# Fitting an antibody to a charged face of ribosomal protein bL17

This site on large ribosomal subunit protein bL17, from the Patescibacteria group, posed a problem of mixed chemistry. Its helices and loops placed basic and acidic side chains close together, with nonpolar residues scattered among them. An antibody covering such a surface had to compensate for the water it displaced from those charges.

Target sequence: MRKKVFGYQLNRDKNERKALFRSLVSSLIEKNEIQTTLAKAKAIQSQTEKLITKAKKGTLSDRRVARRFLVKKDLVNRLFEVIAPIFKDRNGGYTRIIKTQIRRGDGATLVKISFTEEIPVVEREKKKPAPEVKTKKTHDKTN

Starting antibody Fv: VH: QITLKESGPTLVKPTQTLTLTCTVSGFLLYNYVVHWIRQPPGKALEWLGVIYTFGFTDYNAAFMSRLTITKDNSKNQVVLTMNNMDPVDTATYYCARLSQTHYVLAYWGQGTLVTVSS VL: DIQMTQSPSSLSASVGDRVTITCKASQDIDDLLAWYQQKPGKAPKLLIYDADSRDTGVPDRFSGSGYGTDFTFTISSLQPEDIATYFCQQYDKLPKTFGQGTKLEIK

In silico complex, binder last:
């Protein structure tokens, strides 16, 4: 069923679909690439490129739109301070979709969606080197 | 460990060109955005400009006519060049990098004081 | 450019005191504001980002609040090691701009 017309299911399906899109777009912005189905990749491509266009404009109003969609302030900061400047001289074409495989169960086409330019990868911080507070969780690290 | 260190002359004569080098370690410069900021004695910090991962730059309009920021990713160096120095340009000069988790300025060099006088 | 006006310019307080520093932006910047601590001869240290979020490893006694144009930085119980200059920074627009700083001393 494309939708349920009995009221209760329609509103829930809409909210679930929005949460899925937000999660996928957020993952793309955070990780620079994701693997998903072709249908999902096409849907998030348009939204991701709209967000990049807004971040290139850089107004506070544009930032508020991005913030409402992404929710996580760190991802909005990443979009505005890191990702959008890379596309400063380009209009559109910020992402690409590459077919990877066909999933055995339902035959869905799996794809990788990524940015068309190389984006800095988030590097993991090293462990804290020294003890600071004596709690049951404090680990003695003499480095 | 993530470090940034500014180096260059500590005394410059008026009209001369200042060249400062920010040498980074603990991260690949290719992957990160670097900013230059200065602080005149007893005054607020002033943002000078930024160099992005692809080498694009943005400059503070107040300094844009005499300011150039470049980088050499293979040497882990960002270079600030400022022409036509004046005594009012006396300041401590910093390079700084964004944090990887929050994308705000979190890693700063110790700074280098540059004095412009005869 | 967005002007950041910080007050007071200097402050003297006793250990254990609650310390409050304010920062006012010349235009709306939402919560795009950071607070820094700088000790003499040392690099600035990030304490608060996005107006109210503590950076990793920053003690709970440091906090921030505000939205729009008016921002507050608070040390709930001043410690001897908190002697420093504190300043705010906006990152809504380039050029990034800074408050002039508040020099904090212990009585």
């Amino acid at each position: 069923m494309r939708k349920k017309v009995f009221g209760y299911q329609l509103n829930r399906d809409k909210n679930e679909r929005k949460a899925l899109f937000r999660s996928l777009v957020s993952s793309l912005i955070e990780k620079n690439e994701i693997q998903t189905t072709l249908a999902k990749a096409k849907a998030i491509q348009s939204q991701t490129e709209k967000l990049i266009t807004k971040a290139k404009k850089g107004t506070l109003s544009d930032r508020r739109v991005a913030r409402r969609f992404l929710v996580k302030k760190d991802l909005v900061n990443r979009l505005f301070e890191v990702i959008a400047p890379i596309f400063k001289d380009r209009n559109g074409g910020y992402t690409r979709i590459i077919k990877t495989q066909i999933r055995r169960g339902d035959g869905a086409t799996l794809v990788k969606i990524s940015f068309t330019e190389e984006i800095p990868v988030v590097e993991r911080e090293k462990k804290k080197p020294a003890p600071e507070v004596k709690t049951k969780k404090t680990h003695d690290k003499t480095n | 460990q993530i470090t940034l260190k500014e180096s260059g002359p500590t005394l410059v004569k008026p009209t001369q060109t200042l060249t400062l080098t920010c040498t980074v370690s603990g991260f690949l410069l290719y992957n990160y955005v670097v900013h230059w900021i200065r602080q005149p004695p007893g005054k607020a910090l002033e943002w000078l400009g930024v160099i992005y991962t692809f080498g694009f730059t943005d400059y503070n309009a107040a300094f844009m006519s005499r300011l150039t920021i470049t980088k050499d990713n293979s040497k882990n160096q960002v270079v600030l060049t400022m022409n036509n120095m004046d005594p009012v340009d006396t300041a401590t000069y910093y390079c700084a990098r964004l944090s990887q988790t929050h994308y705000v300025l979190a890693y700063w060099g110790q700074g280098t004081l540059v004095t412009v006088s005869s | 450019d967005i002007q950041m006006t910080q007050s007071p310019s200097s402050l003297s307080a006793s250990v254990g005191d609650r310390v409050t520093i304010t920062c006012k932006a010349s235009q709306d910047i939402d919560d795009l504001l950071a607070w820094y601590q700088q000790k003499p001869g040392k690099a600035p240290k990030l304490l608060i980002y996005d107006a109210d979020s503590r950076d990793t490893g920053v003690p709970d006694r440091f906090s921030g609040s505000g939205y729009g144009t008016d921002f507050t930085f608070t040390i709930s119980s001043l410690q001897p090691e908190d002697i420093a200059t504190y300043f705010c920074q906006q990152y809504d627009k380039l050029p990034k701009t800074f408050g002039q700083g508040t020099k904090l001393e212990i009585k």

All structures and outcomes here were computed predictions, and none was tested by experiment. Residues were numbered sequentially along each chain, without an antibody numbering scheme. Each trial was made from the running best, initially the starting design, and compared with it.

## 1. Heavy-chain Y107R with light-chain D30I and L32Q

Heavy-chain Tyr107 had hydrogen-bonded to target Glu125. Light-chain Asp30 had touched target Leu60 and formed a salt bridge with Arg64, while light-chain Leu32 had rested against target Arg63.

The predicted change in binding was a large decrease. The antibody could not be placed reliably, so no new contacts could be read. Any of the mutations might have been responsible, and none was kept.

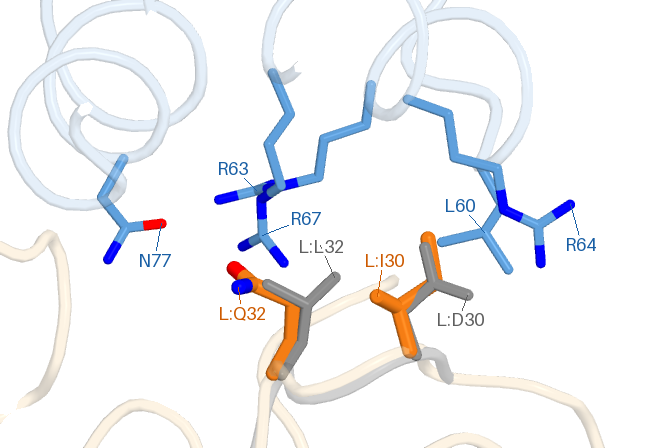
Light-chain L32Q and D30I are overlaid on the earlier pose, with old side chains gray, new ones orange, and target residues, including Leu60, Arg63 and Arg64, blue. These views use one predicted model apiece and draw its polar contacts as dashes; only those that persist from model to model count as bonds in the text.

## 2. Light-chain D30V

This mutation replaced only light-chain Asp30, the neighbor of target Leu60 and salt-bridge partner of Arg64.

Under D30V, predicted binding to the target was far worse, with no dependable pose. Valine was similar in size but had no charge to offer the arginine, which suggested that the carboxylate mattered. The same loss could have contributed with isoleucine in trial 1. Aspartate stayed.

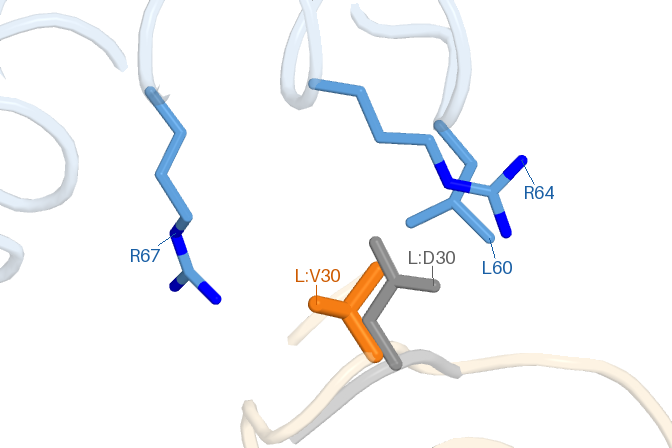
Light-chain D30V is overlaid on the earlier pose beside target Leu60, Arg64 and Arg67.

## 3. Heavy-chain Y32N and T53W with light-chain D28F

Heavy-chain Tyr32 had lain against target Glu123 and hydrogen-bonded to it, and heavy-chain Thr53 had touched target Pro120. Light-chain Asp28 had contacted target Leu60 and paired with Arg64.

Given these mutations, the model expected greatly diminished binding and left the antibody's position uncertain. Removing another acidic partner of target Arg64 was a plausible cause, but the heavy-chain mutations could have shared the blame. The starting design remained the running best.

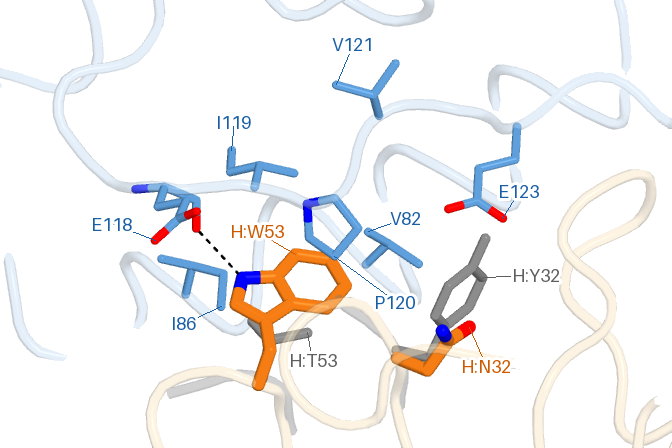
Heavy-chain T53W and Y32N appear with target Ile86, Pro120 and Glu123.

## 4. Heavy-chain Y103V and Y107N with light-chain L32E

Heavy-chain Tyr103 had nestled among target Asp74, Asn77, Arg78 and Val82, hydrogen-bonding to the arginine. Heavy-chain Tyr107 had bonded to target Glu125, and light-chain Leu32 had touched target Arg63.

The computed effect on binding was a steep decrease, and no trustworthy pose emerged. Valine probably could not span the surface that the tyrosine ring had covered, although this trial did not isolate that effect. The mutations were dropped.

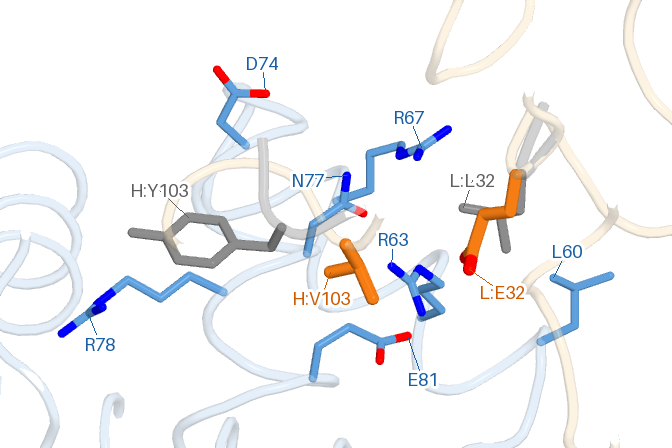
Heavy-chain Y103V and light-chain L32E are overlaid on the earlier pose near target Arg63, Asp74, Asn77 and Arg78.

## 5. Heavy-chain F54N

Heavy-chain Phe54, in CDR-H2, had leaned against target Ile86 and Glu117.

Under F54N, modelled binding was far better, and this variant became the running best. Asparagine still touched target Ile86 and added a hydrogen bond to its backbone, while heavy-chain Phe56 gained contact with target Asp89. Elsewhere, heavy-chain Tyr30 lost its hydrogen bond to target Glu118, and some packing against target Val122 and Glu123 disappeared. A small polar amide may have suited this partly acidic neighborhood better than a bulky nonpolar ring.

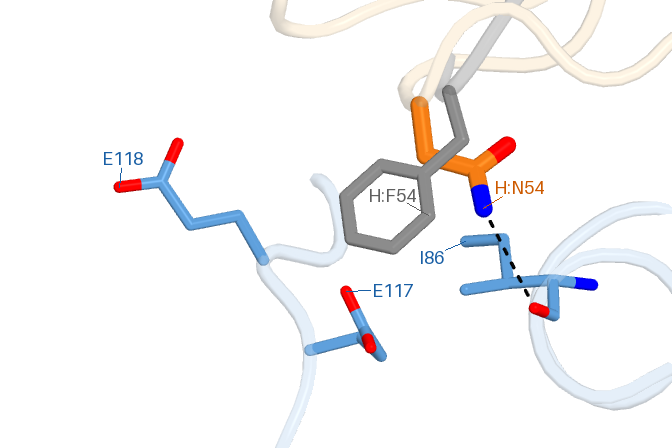
Heavy-chain F54N is shown with target Ile86, Glu117 and Glu118.

## 6. Heavy-chain Y30R and A106D with light-chain D92L

Heavy-chain Tyr30 had only grazed target Glu118, and heavy-chain Ala106 had made no lasting contact. Light-chain Asp92 had brushed target Leu60 and Arg63.

Given these mutations, the model expected improved binding, and all were carried forward. The pose shifted, with heavy-chain Arg30 forming a salt bridge to target Glu118 and heavy-chain Tyr32 hydrogen-bonding to target Glu123. Light-chain Leu92 settled against target Leu60, while heavy-chain Asp106 found no steady target partner. Charge pairing or nonpolar packing could have helped, but no single mutation could be credited.

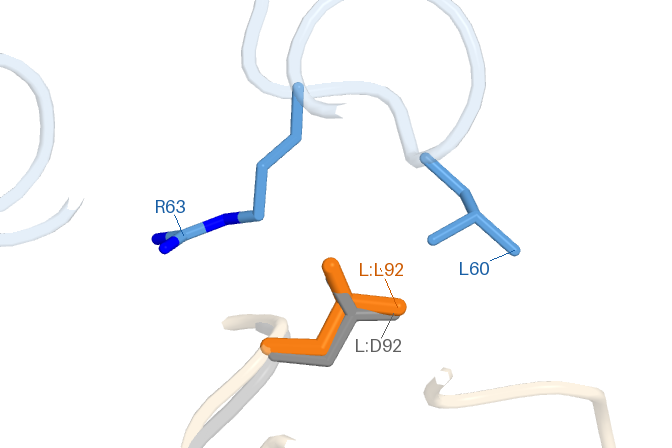
Light-chain D92L is shown near target Leu60 and Arg63, with the previous antibody overlaid on the new pose.

## 7. Light-chain T56W

Light-chain Thr56 had hydrogen-bonded to target Glu125 and touched Lys128.

The predicted change in binding for T56W was essentially none. Tryptophan lay along target Lys127, Lys128 and Pro131 but gave up the hydrogen bond. The wider packing may simply have offset that loss. The running best kept threonine.

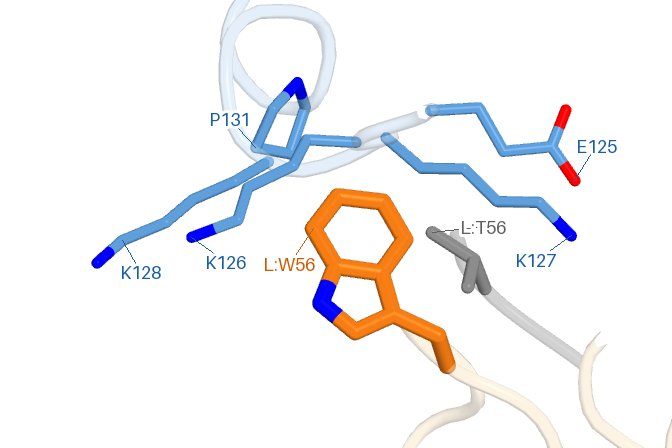
Light-chain T56W appears beside target Glu125, Lys127, Lys128 and Pro131.

## 8. Heavy-chain T53W

Heavy-chain Thr53, which had rested on target Pro120, was now mutated alone.

Under T53W, predicted binding was worse. Tryptophan reached target Val82, Ile86, Ile119 and Pro120 and hydrogen-bonded to the backbone of Glu118. However, heavy-chain Tyr32 lost its bond to target Glu123, and heavy-chain Phe56 parted from target Asp89. Accommodating the large ring apparently cost more elsewhere than it gained locally, so threonine stayed.

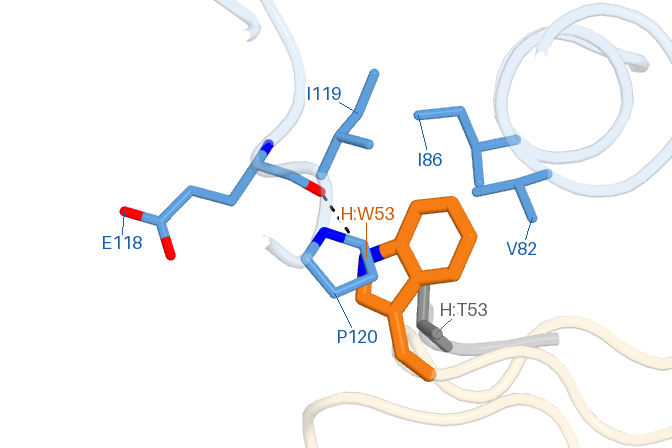
Heavy-chain T53W is shown among target Val82, Ile86, Glu118, Ile119 and Pro120.

## 9. Heavy-chain Y103P

Heavy-chain Tyr103, in CDR-H3, had covered the helical target residues Asp74, Asn77, Arg78 and Val82.

Given Y103P, the model expected diminished binding. Proline touched only target Asn77 and Glu81, and new heavy-chain contacts with target Val122 and Glu123 did not make up the difference. Proline lacked the aromatic ring's reach and may also have constrained the loop. Tyrosine was retained.

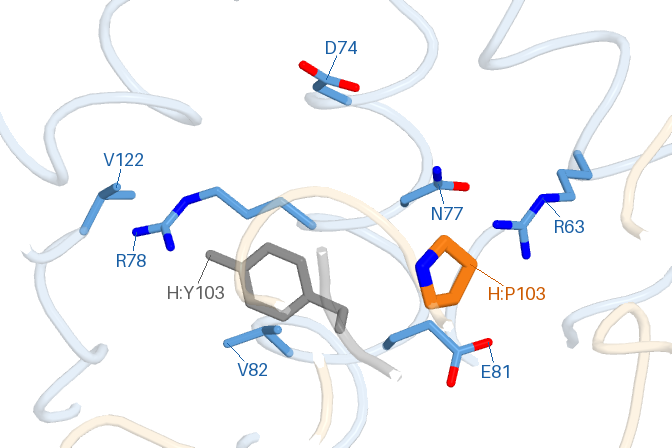
Heavy-chain Y103P appears with target Asp74, Asn77, Arg78, Glu81 and Val82.

## 10. Heavy-chain R30T

Heavy-chain Arg30 had formed a salt bridge with target Glu118.

For R30T, computed binding showed little change. Threonine made no stable contact, but neighboring heavy-chain Asn31 now touched target Pro120 and Val121 and bonded to the latter's backbone. Either these contacts compensated or the salt bridge had contributed little. Arginine remained in the running best.

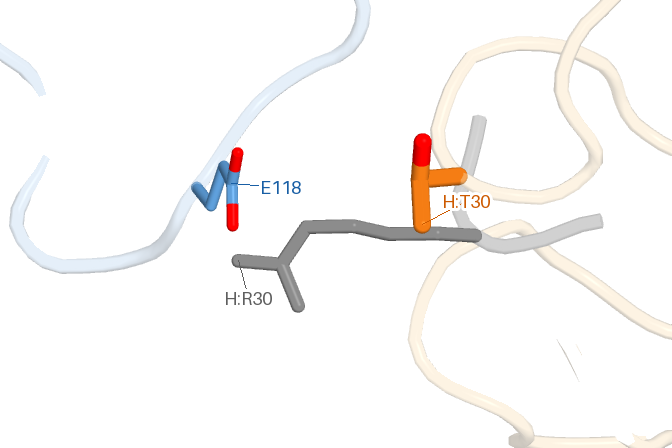
Heavy-chain R30T is shown beside target Glu118.

## 11. Heavy-chain N54F, H102R and Y103H

Heavy-chain Asn54 had touched target Ile86, and heavy-chain His102 had hydrogen-bonded to target Asp74. Heavy-chain Tyr103 had covered target Asp74, Asn77, Arg78 and Val82.

Under these mutations, predicted binding was far worse, and none was kept. Phenylalanine still met target Ile86, but arginine merely skimmed target Asn77, and the new histidine reached only target Asn77 and Glu81. Heavy-chain Phe56 also lost contact with target Asp89. Trials 5 and 9 suggested costs from both restoring phenylalanine and removing tyrosine, while the share due to H102R was unknown.

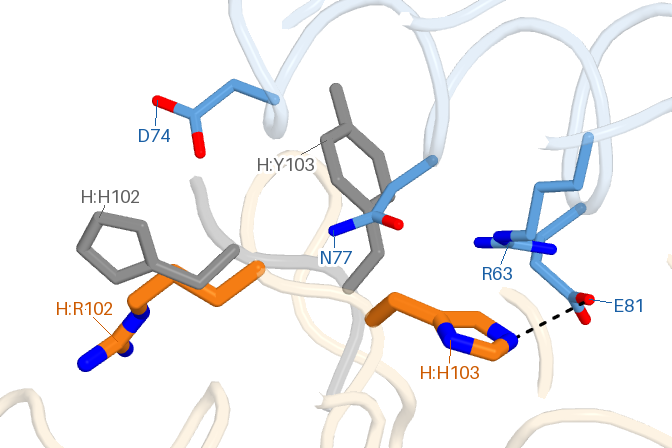
Heavy-chain Y103H and H102R are shown near target Asp74, Asn77 and Glu81, with the previous antibody overlaid on the new pose.

## 12. Heavy-chain N31D and Y52K with light-chain D50F

Heavy-chain Asn31 had lightly touched target Pro120, and heavy-chain Tyr52 had rested on target Pro85. Light-chain Asp50 had contacted target Lys73, close to the like charge of target Asp74.

Given this combination, the model expected weaker binding, and the running best stood. The new heavy-chain residues kept similar contacts, while phenylalanine met target Lys73 and Asn77 and removed the like-charge pairing. These contacts did not explain the decline.

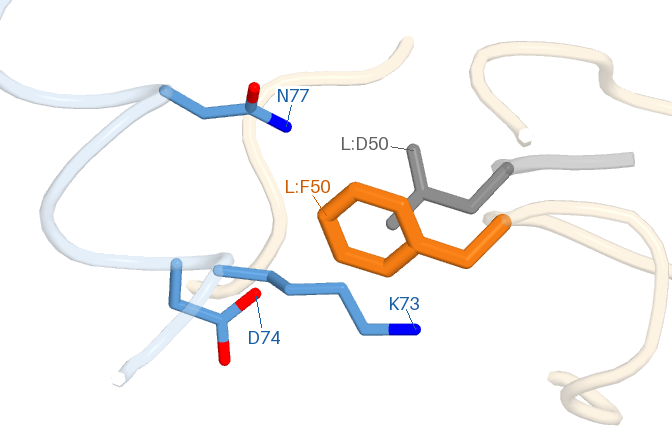
Light-chain D50F appears with target Lys73, Asp74 and Asn77.

## 13. Heavy-chain F56N and T101S with light-chain K96R

Heavy-chain Phe56 had lain against target Ile86, Lys88 and Asp89, and heavy-chain Thr101 against target Glu125. Light-chain Lys96 had paired with target Glu81.

The predicted change in binding was negligible. Asparagine hydrogen-bonded to the backbone of target Pro85 and Ile86, serine made only glancing contacts, and arginine preserved the salt bridge. Heavy-chain Tyr32 switched from target Glu123 to Glu125, which also paired with heavy-chain Arg97. New polar contacts seemingly balanced the lost packing, and the mutations were not adopted.

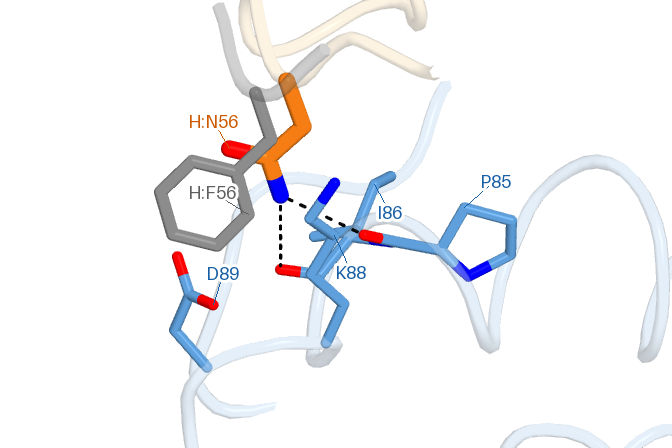
Heavy-chain F56N is shown with target Pro85, Ile86, Lys88 and Asp89.

## 14. Heavy-chain R30K, Q100S and T101S

Heavy-chain Arg30 had paired with target Glu118. Heavy-chain Gln100 had touched target Pro120 and Glu123, and heavy-chain Thr101 had touched target Glu125.

Under these mutations, modelled binding was largely unaffected. Lysine scarcely reached target Glu118, while heavy-chain Ser100 hydrogen-bonded to the backbone of target Glu123 and heavy-chain Ser101 bonded to target Glu125. This acidic loop appeared to accept several polar arrangements. The running best was unchanged.

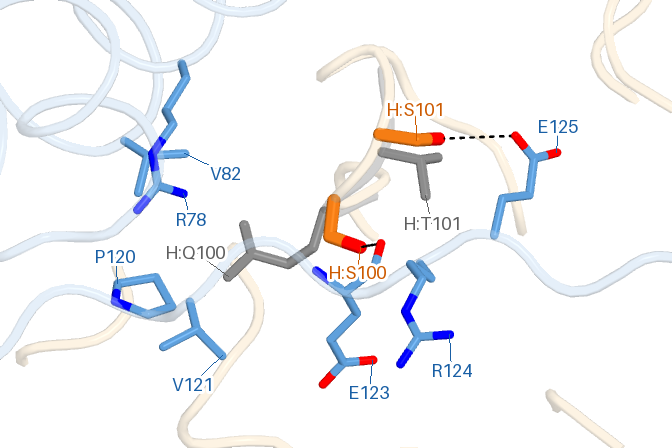
Heavy-chain Q100S and T101S appear beside target Pro120, Glu123 and Glu125.

## The resulting design and what the site asked for

The overall best came from trial 6 and carried heavy-chain Y30R, F54N and A106D with light-chain D92L. It was predicted to bind far better than the starting design, with a confidently modelled interface.

Final antibody Fv: VH: QITLKESGPTLVKPTQTLTLTCTVSGFLLRNYVVHWIRQPPGKALEWLGVIYTNGFTDYNAAFMSRLTITKDNSKNQVVLTMNNMDPVDTATYYCARLSQTHYVLDYWGQGTLVTVSS VL: DIQMTQSPSSLSASVGDRVTITCKASQDIDDLLAWYQQKPGKAPKLLIYDADSRDTGVPDRFSGSGYGTDFTFTISSLQPEDIATYFCQQYLKLPKTFGQGTKLEIK

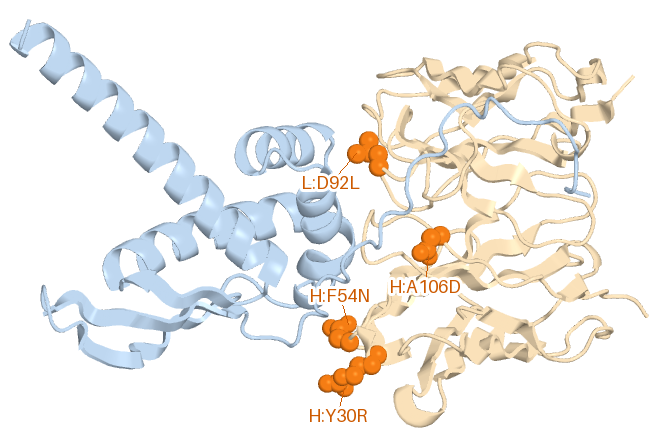
The whole final complex is shown with the target pale blue, the antibody pale orange, and side chains that differ from the start as orange spheres.

The predictions favored acidic light-chain residues facing the target's basic helical patch. Light-chain Asp28 and Asp30 paired with target Arg64, and light-chain Asp31 with target Arg67 and Lys73, although only Asp30 was tested alone. Light-chain Leu32 and Leu92 supplied nonpolar packing nearby. Further salt bridges joined light-chain Lys96 to target Glu81 and heavy-chain Asp58 to target Lys88.

In the heavy chain, the predictions favored a broad tyrosine ring at 103, a compact threonine at 53 and a small polar asparagine at 54. Heavy-chain positions 30, 56, 100 and 101 and light-chain position 56 tolerated the alternatives tried. The choices to avoid, by these predictions, were a nonpolar residue at light-chain 30, bulky aromatics at heavy-chain 53 or 54, and a smaller side chain at heavy-chain 103.